# Reshaping a nanobody against a HicB antitoxin

The surface this nanobody covers is a patch of beta strands rich in aromatic side chains, bordered by a helix and by loops carrying several glutamates. It belongs to a bacterial HicB family antitoxin from a type II toxin-antitoxin system. All structures and binding outcomes here are computed, not measured.

Target sequence: MKEIDFVLWQEGKYYVAQCLNVEVSSFGETIDEAIKNLREAVELYLEGENIELQKVDRVMLGKESINV

Starting nanobody: EVQLVESGGGLVQPGRSLTLSCAASGFTLSKYLMGWYRQAPGKQRELVAAIVGSAILYADSVKGRFTISRDNAKNSIYLQMNSLRPEDTALYYCARIRFLSLYGGLGVWGQGTQVTVSS

Here is the predicted structure of the unmutated complex.
Amino acid sequence: MKEIDFVLWQEGKYYVAQCLNVEVSSFGETIDEAIKNLREAVELYLEGENIELQKVDRVMLGKESINV
Amino acid sequence: EVQLVESGGGLVQPGRSLTLSCAASGFTLSKYLMGWYRQAPGKQRELVAAIVGSAILYADSVKGRFTISRDNAKNSIYLQMNSLRPEDTALYYCARIRFLSLYGGLGVWGQGTQVTVSS
Repeated sequence: MKEIDFVLWQEGKYYVAQCLNVEVSSFGETIDEAIKNLREAVELYLEGENIELQKVDRVMLGKESINV
Repeated sequence: EVQLVESGGGLVQPGRSLTLSCAASGFTLSKYLMGWYRQAPGKQRELVAAIVGSAILYADSVKGRFTISRDNAKNSIYLQMNSLRPEDTALYYCARIRFLSLYGGLGVWGQGTQVTVSS
């Protein structure tokens, strides 16, 4: 069993979940559903493959203003 | 080389149906988040439907009328479009999505197939 790191955000009525160790995302109408679906998507991505999960040491979330 | 090729677009009357196809080459489609986006003239590109594993998402404007499906043997996804309306007129894109967004995303895109719904 391996662990994955992910971030999650809301777009409209859906939650989008993005894995940080491989380039896989998923979604759901609830947070728990989005996480469950992300787990399934990562497992499919890795199935039968010799793909290394990228190690993620520190994860930080921030908000920054920009001039546009 | 990763490629996505859409087909099935055309001119149809309101209330009719079309099926769009997207054939993938260079990767195993079933392992990825795949989707259909559309863009009408002068409008922002929008997500229509997406599929990964057992999860399926539809935009509210098409829910109940459109169905996304996947055929692993043909390495393809489809969009069955029923009860078409003039507002469904757009260029429809197939995508392998790496970063999902309702108005775009990062990934690989096809060239698109035009759907025109008109009397």

Residues are numbered sequentially along each chain, not by an antibody scheme. Each step modifies the best design so far and is compared with it.

## Step 1: A55G

Problem: Binder Ala55, in CDR2, rests against target Phe27 and Asn37. Is A55G likely to hurt the interaction?

Solution: Yes, it is predicted to hurt, and no reliable binding pose emerges. Glycine probably gives up useful packing and loosens the loop.

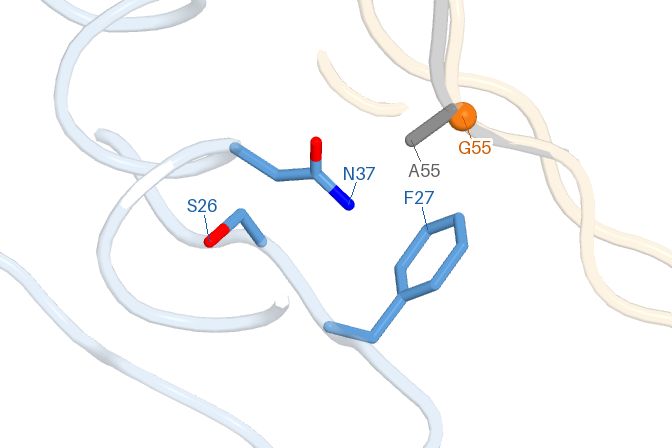
A55G beside target Ser26, Phe27 and Asn37, with the old side chain gray, the new orange and target residues blue. Each close-up shows one of several predicted models, with close polar atoms joined by dashes; the text counts only contacts that most of the models share.

## Step 2: R98K

Problem: Binder Arg98, in CDR3, touches and forms a salt bridge with target Glu23, while its backbone hydrogen-bonds to target Ser25. What is the expected effect of R98K?

Solution: Essentially none, so arginine stays. Lysine retains only the backbone bond, suggesting that the salt bridge contributes little.

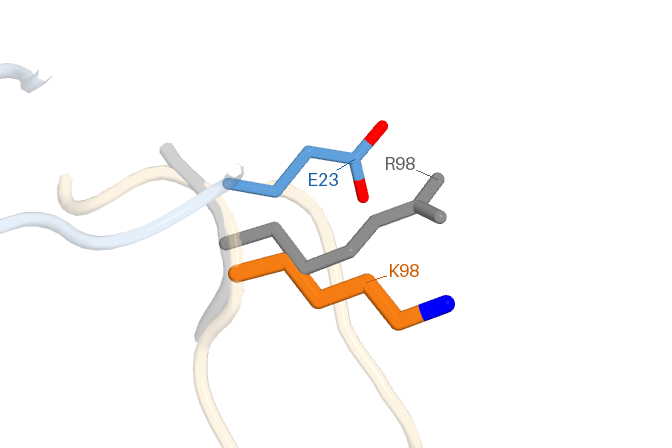
R98K beside target Glu23.

## Step 3: A55M

Problem: Does A55M, lengthening the CDR2 side chain that meets target Phe27 and Asn37, disrupt association?

Solution: Yes, predicted association suffers, and the binder cannot be placed with confidence. Methionine may need more room than this spot offers.

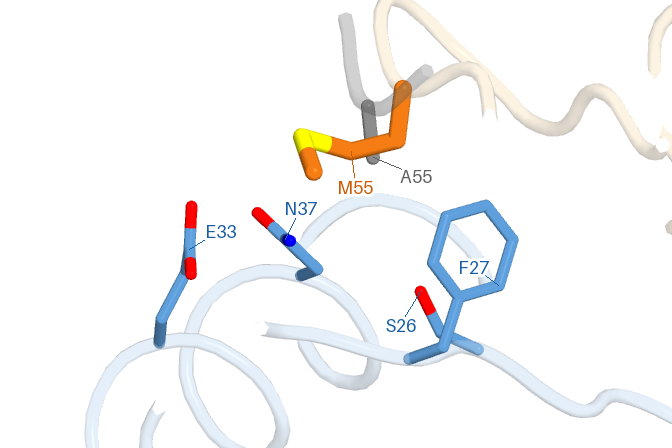
A55M with target Ser26, Phe27, Glu33 and Asn37.

## Step 4: A55L

Problem: A55L puts a branched side chain where binder Ala55 touches target Phe27 and Asn37. Is this a gain-of-binding variant?

Solution: No, it loses predicted binding and has no dependable pose. With smaller and larger replacements both faring worse, the site appears sized for alanine.

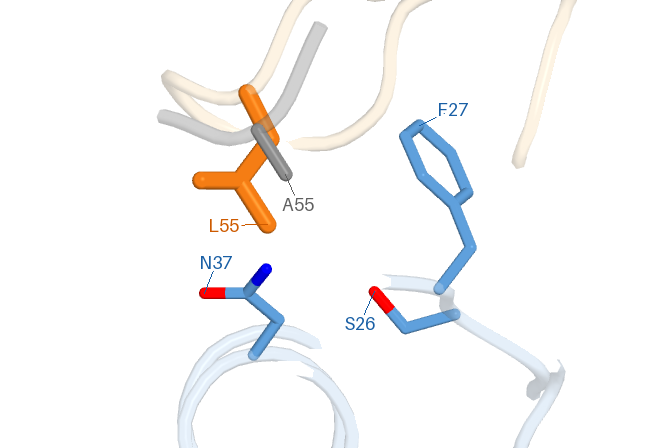
A55L with target Ser26, Phe27 and Asn37.

## Step 5: F99Y

Problem: Binder Phe99, in CDR3, lies against target Trp9. Does F99Y leave affinity unchanged?

Solution: No, predicted affinity rises greatly, and F99Y is carried forward. Tyrosine keeps the Trp9 contact, while binder Arg98 loses its backbone bond to target Ser25. The hydroxyl may suit a partly polar setting, but the contacts do not explain the gain.

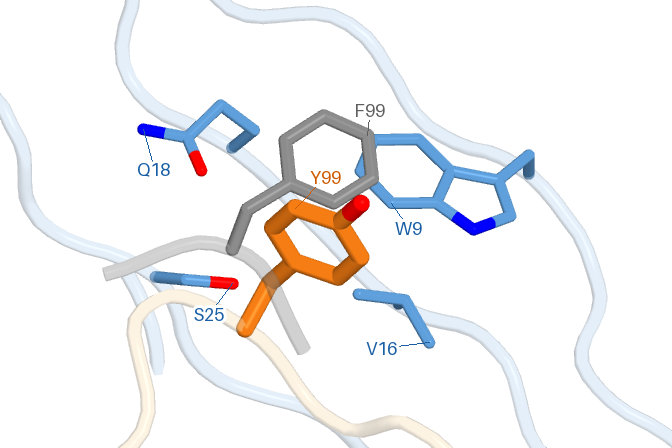
F99Y with target Trp9, Val16, Gln18 and Ser25.

## Step 6: L57E

Problem: Binder Leu57, in CDR2, contacts target Tyr14 and Phe27. What does L57E do to binding?

Solution: Predicted binding holds steady, so leucine stays. Glutamate touches both rings and target Glu29, and binder Leu47 and Leu102 now reach Tyr14. Repulsion from target Glu29 and Glu33 may offset the added packing.

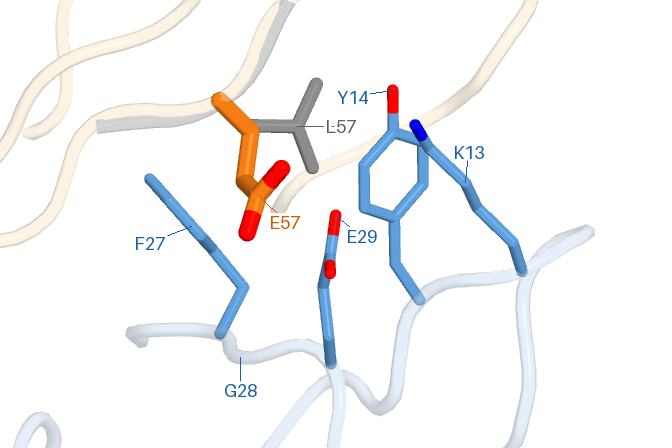
L57E with target Lys13, Tyr14, Phe27 and Glu29.

## Step 7: S30E

Problem: Binder Ser30, in CDR1, only grazes target Leu44. Is S30E likely to hurt the interaction?

Solution: No, the predicted interaction stays about the same, and serine remains. Glutamate settles against Leu44, but binder Lys31 loses its salt bridge to target Glu49, perhaps an even trade.

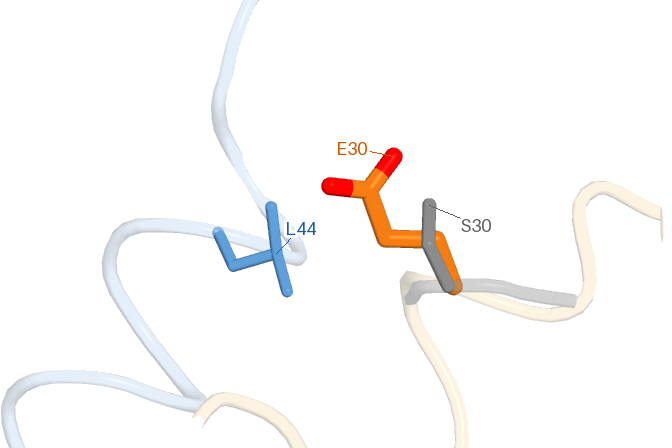
S30E beside target Leu44.

## Step 8: L33Q/V52D/I56F

Problem: Binder Leu33, in CDR1, covers target Ser25 and Phe27. In CDR2, Val52 meets target Ser26 and Phe27, and Ile56 brushes that ring. Does L33Q/V52D/I56F disrupt association?

Solution: Yes, predicted association is severely disrupted, leaving no trustworthy pose. Burying polar groups against Phe27 is plausibly costly, though no single replacement can be blamed.

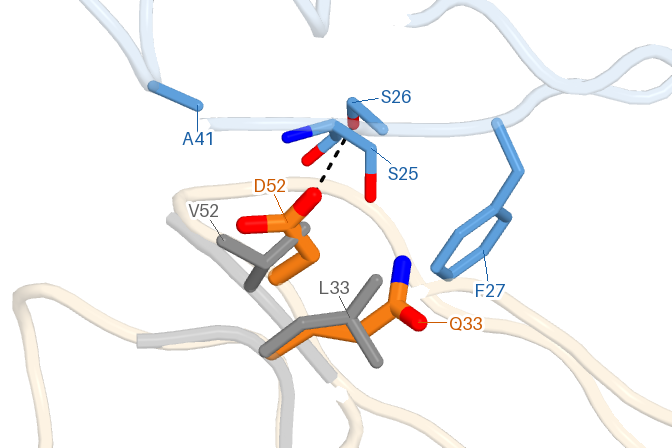
V52D and L33Q with target Ser25, Ser26, Phe27 and Ala41.

## Step 9: I51V

Problem: Binder Ile51, in CDR2, has only marginal contact with target Phe27. Should I51V count as a gain-of-binding variant?

Solution: No, it is predicted to be neutral and is not kept. Valine is equally peripheral, which may explain the tolerance, although binder Arg98 stops packing against target Glu23.

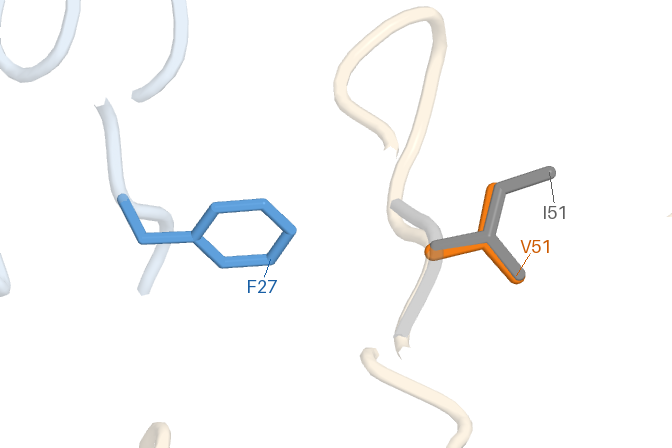
I51V beside target Phe27.

## Step 10: L33Y

Problem: Binder Leu33 sits against target Ser25 and Phe27. Does L33Y leave affinity intact?

Solution: No, predicted affinity drops sharply, and the binder's placement becomes uncertain. A rigid tyrosine ring is probably too bulky for the space leucine fills.

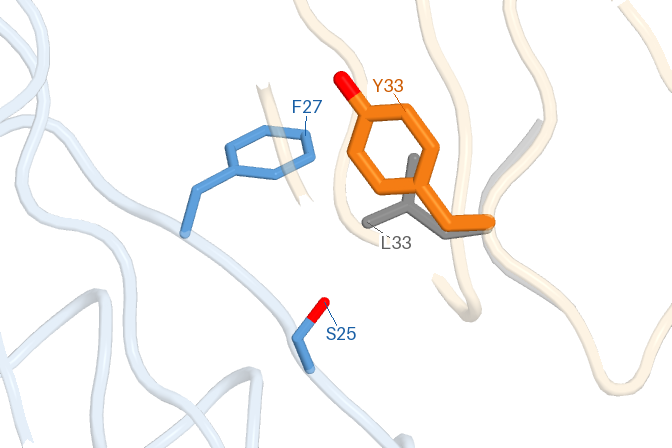
L33Y with target Ser25 and Phe27.

## Step 11: Y32D/L57Y/L102F

Problem: Binder Tyr32 (CDR1) touches target Tyr45, Leu57 (CDR2) touches target Tyr14 and Phe27, and Leu102 (CDR3) touches target Glu11. What does Y32D/L57Y/L102F do to binding?

Solution: It greatly weakens predicted binding, and no convincing pose remains. Added negative charge near acidic loops or crowding by the new rings could be responsible.

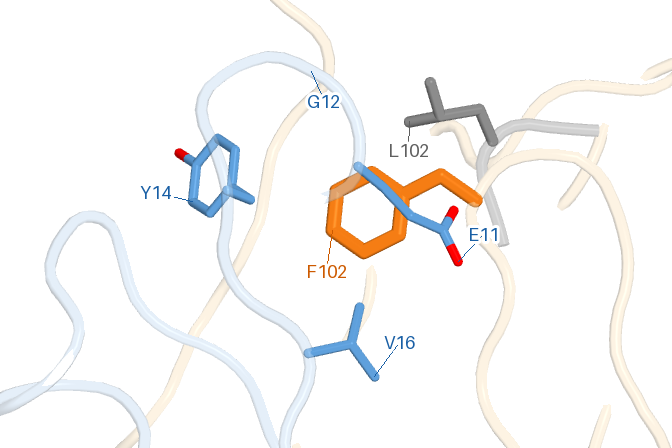
L102F with target Glu11, Gly12, Tyr14 and Val16.

## Step 12: L33A/A55R/R98K

Problem: Binder Leu33 and Ala55 flank target Phe27, also touching target Ser25 and Asn37 respectively, while binder Arg98 pairs with target Glu23. Is L33A/A55R/R98K likely to hurt the interaction?

Solution: Yes, the predicted loss is large, with no reliable pose. R98K alone is neutral in step 2, so suspicion falls on a gap at position 33, crowding at 55, or both.

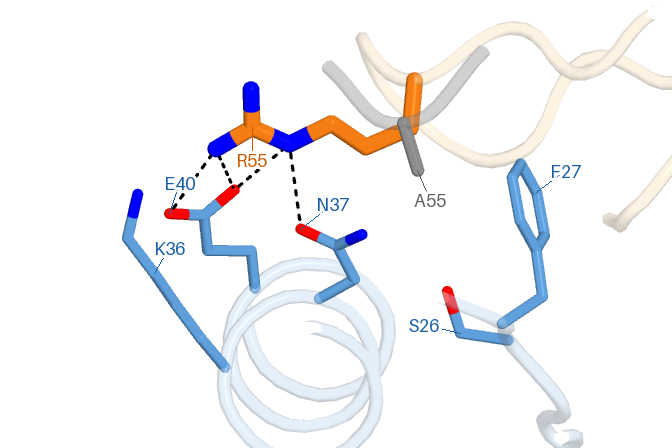
A55R with target Phe27, Lys36, Asn37 and Glu40.

## Step 13: S30T

Problem: Binder Ser30 scarcely reaches target Leu44. What is the expected effect of S30T?

Solution: No notable effect is expected, and serine stays. Threonine likewise skims Leu44, probably too lightly to matter. Binder Leu102 gains contact with target Tyr14, while binder Arg98 loses packing against target Glu23.

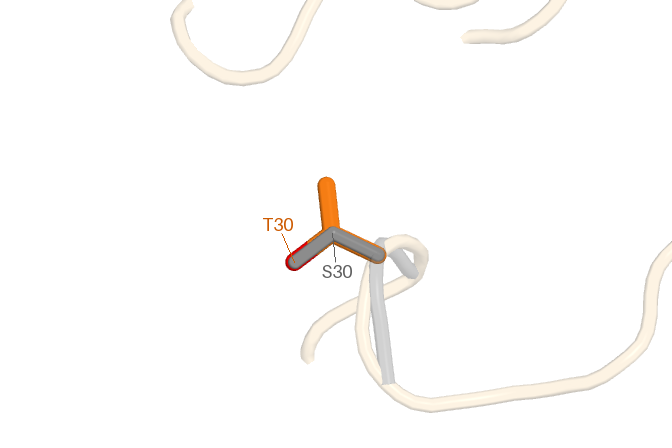
S30T, with no target residue close enough to draw.

## Step 14: S30R/Y32R/G53A

Problem: In CDR1, Ser30 grazes target Leu44 and Tyr32 leans on target Tyr45. In CDR2, Gly53 skims target Glu40 and Leu44. Does S30R/Y32R/G53A disrupt association?

Solution: No, predicted association improves, and all three are carried forward. Arg30 forms a salt bridge with target Glu47, Ala53 rests on target Glu40 and Ala41, and Arg32 makes no lasting contact. Binder Leu102 also reaches target Tyr14. Complementary charge and closer helix packing may both help, but their contributions cannot be separated.

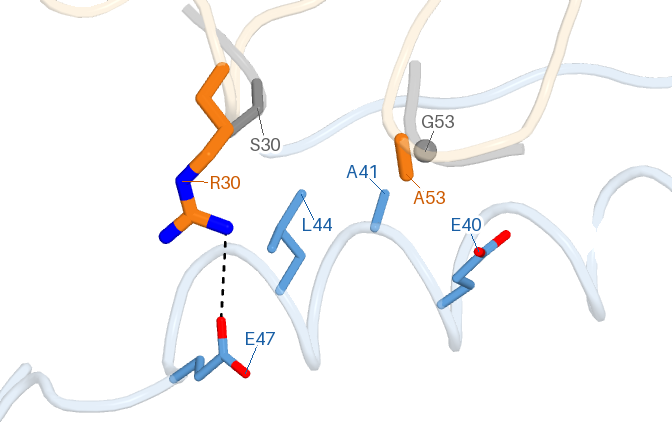
G53A and S30R with target Glu40, Ala41, Leu44 and Glu47.

## Step 15: K31Y

Problem: Binder Lys31, in CDR1, lies along target Leu44 and Tyr45, hydrogen-bonds to their backbones and that of Glu47, and pairs with target Glu49. Is K31Y a gain-of-binding variant?

Solution: No, it loses predicted binding. Tyrosine touches target Leu44, Tyr45, Gly48 and Glu49 but makes none of the polar links. The helix end apparently favors a positively charged hydrogen-bond donor.

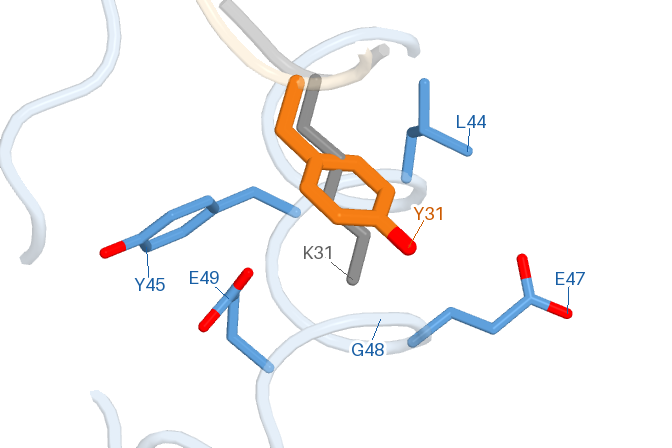
K31Y with target Leu44, Tyr45, Glu47, Gly48 and Glu49.

## Step 16: L100M

Problem: Binder Leu100, in CDR3, nestles among target Tyr14, Val16 and Phe27. Does L100M leave affinity intact?

Solution: No, predicted affinity falls steeply. Methionine retains only Phe27. Binder Arg32 gains contact with target Tyr45, but binder Lys31 loses its bonds to the target's Leu44 and Tyr45 backbone, and binder Leu102 leaves Tyr14. Leucine's branched shape may help seat the whole interface.

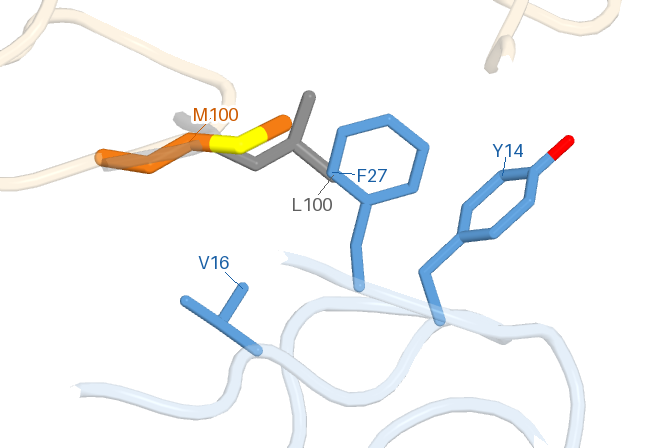
L100M with target Tyr14, Val16 and Phe27.

## Step 17: A55G/R98S/Y99F

Problem: Binder Ala55 meets target Phe27 and Asn37, Arg98 pairs with target Glu23, and Tyr99 contacts target Trp9. What does A55G/R98S/Y99F do to binding?

Solution: It greatly weakens predicted binding and leaves the pose uncertain. This is consistent with repeating step 1 and reversing step 5, though the share of R98S is unknown.

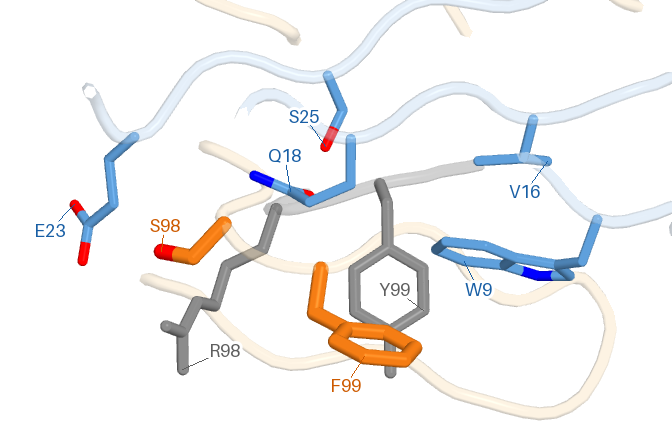
R98S and Y99F with target Trp9, Val16, Gln18, Glu23 and Ser25.

## Step 18: L57A

Problem: Binder Leu57 spans target Tyr14 and Phe27. Is L57A likely to hurt the interaction?

Solution: No, it is predicted to help, and it is kept. Alanine still touches both rings, while binder Ala50 loses contact with Phe27 and binder Leu102 with Tyr14. The contacts do not explain the improvement.

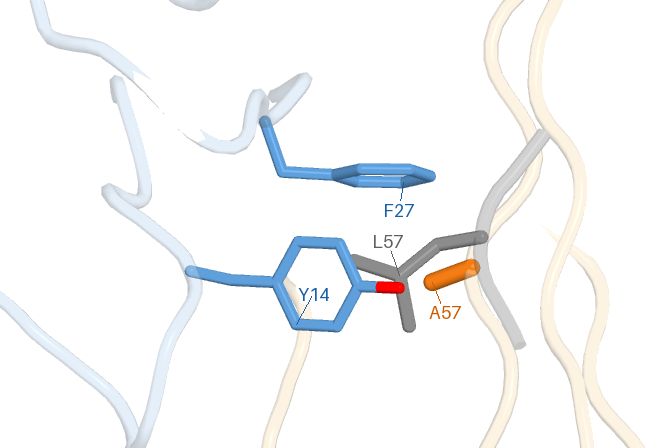
L57A with target Tyr14 and Phe27.

## The design with S30R/Y32R/G53A/L57A/F99Y

The best design overall comes from step 18. It is predicted to bind far better than the start, with moderate confidence in its modelled interface.

Final sequence: EVQLVESGGGLVQPGRSLTLSCAASGFTLRKRLMGWYRQAPGKQRELVAAIVASAIAYADSVKGRFTISRDNAKNSIYLQMNSLRPEDTALYYCARIRYLSLYGGLGVWGQGTQVTVSS

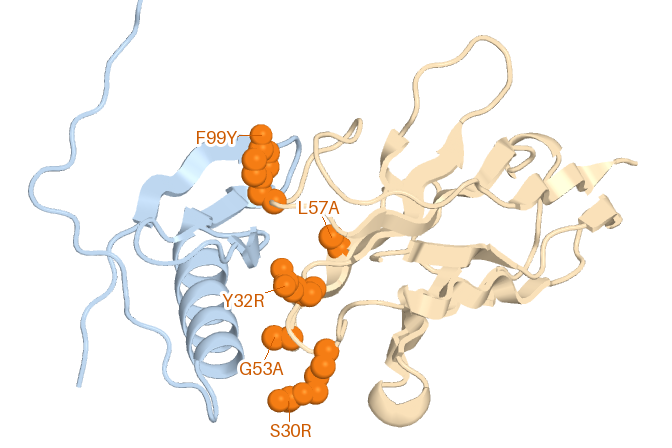
The final complex, with the target pale blue, the binder pale orange and side chains that differ from the start as orange spheres.

## What this target wants

The predictions favor closely fitted nonpolar side chains around target Phe27 and Tyr14: leucine at binder positions 33 and 100, and alanine at 55 and 57. Binder Val52 joins this cluster but is never varied alone. Against target Trp9, tyrosine at binder position 99 is strongly preferred to phenylalanine.

At the helix end, they favor binder Lys31, which engages both the target backbone and Glu49. Binder Arg30, Arg32 and Ala53 are supported only as a group, while conservative replacements at 51 and 98 matter little.

They argue against glycine or bulk at binder position 55, tyrosine at 31 or 33, methionine at 100 and, less certainly, polar side chains at 33 and 52.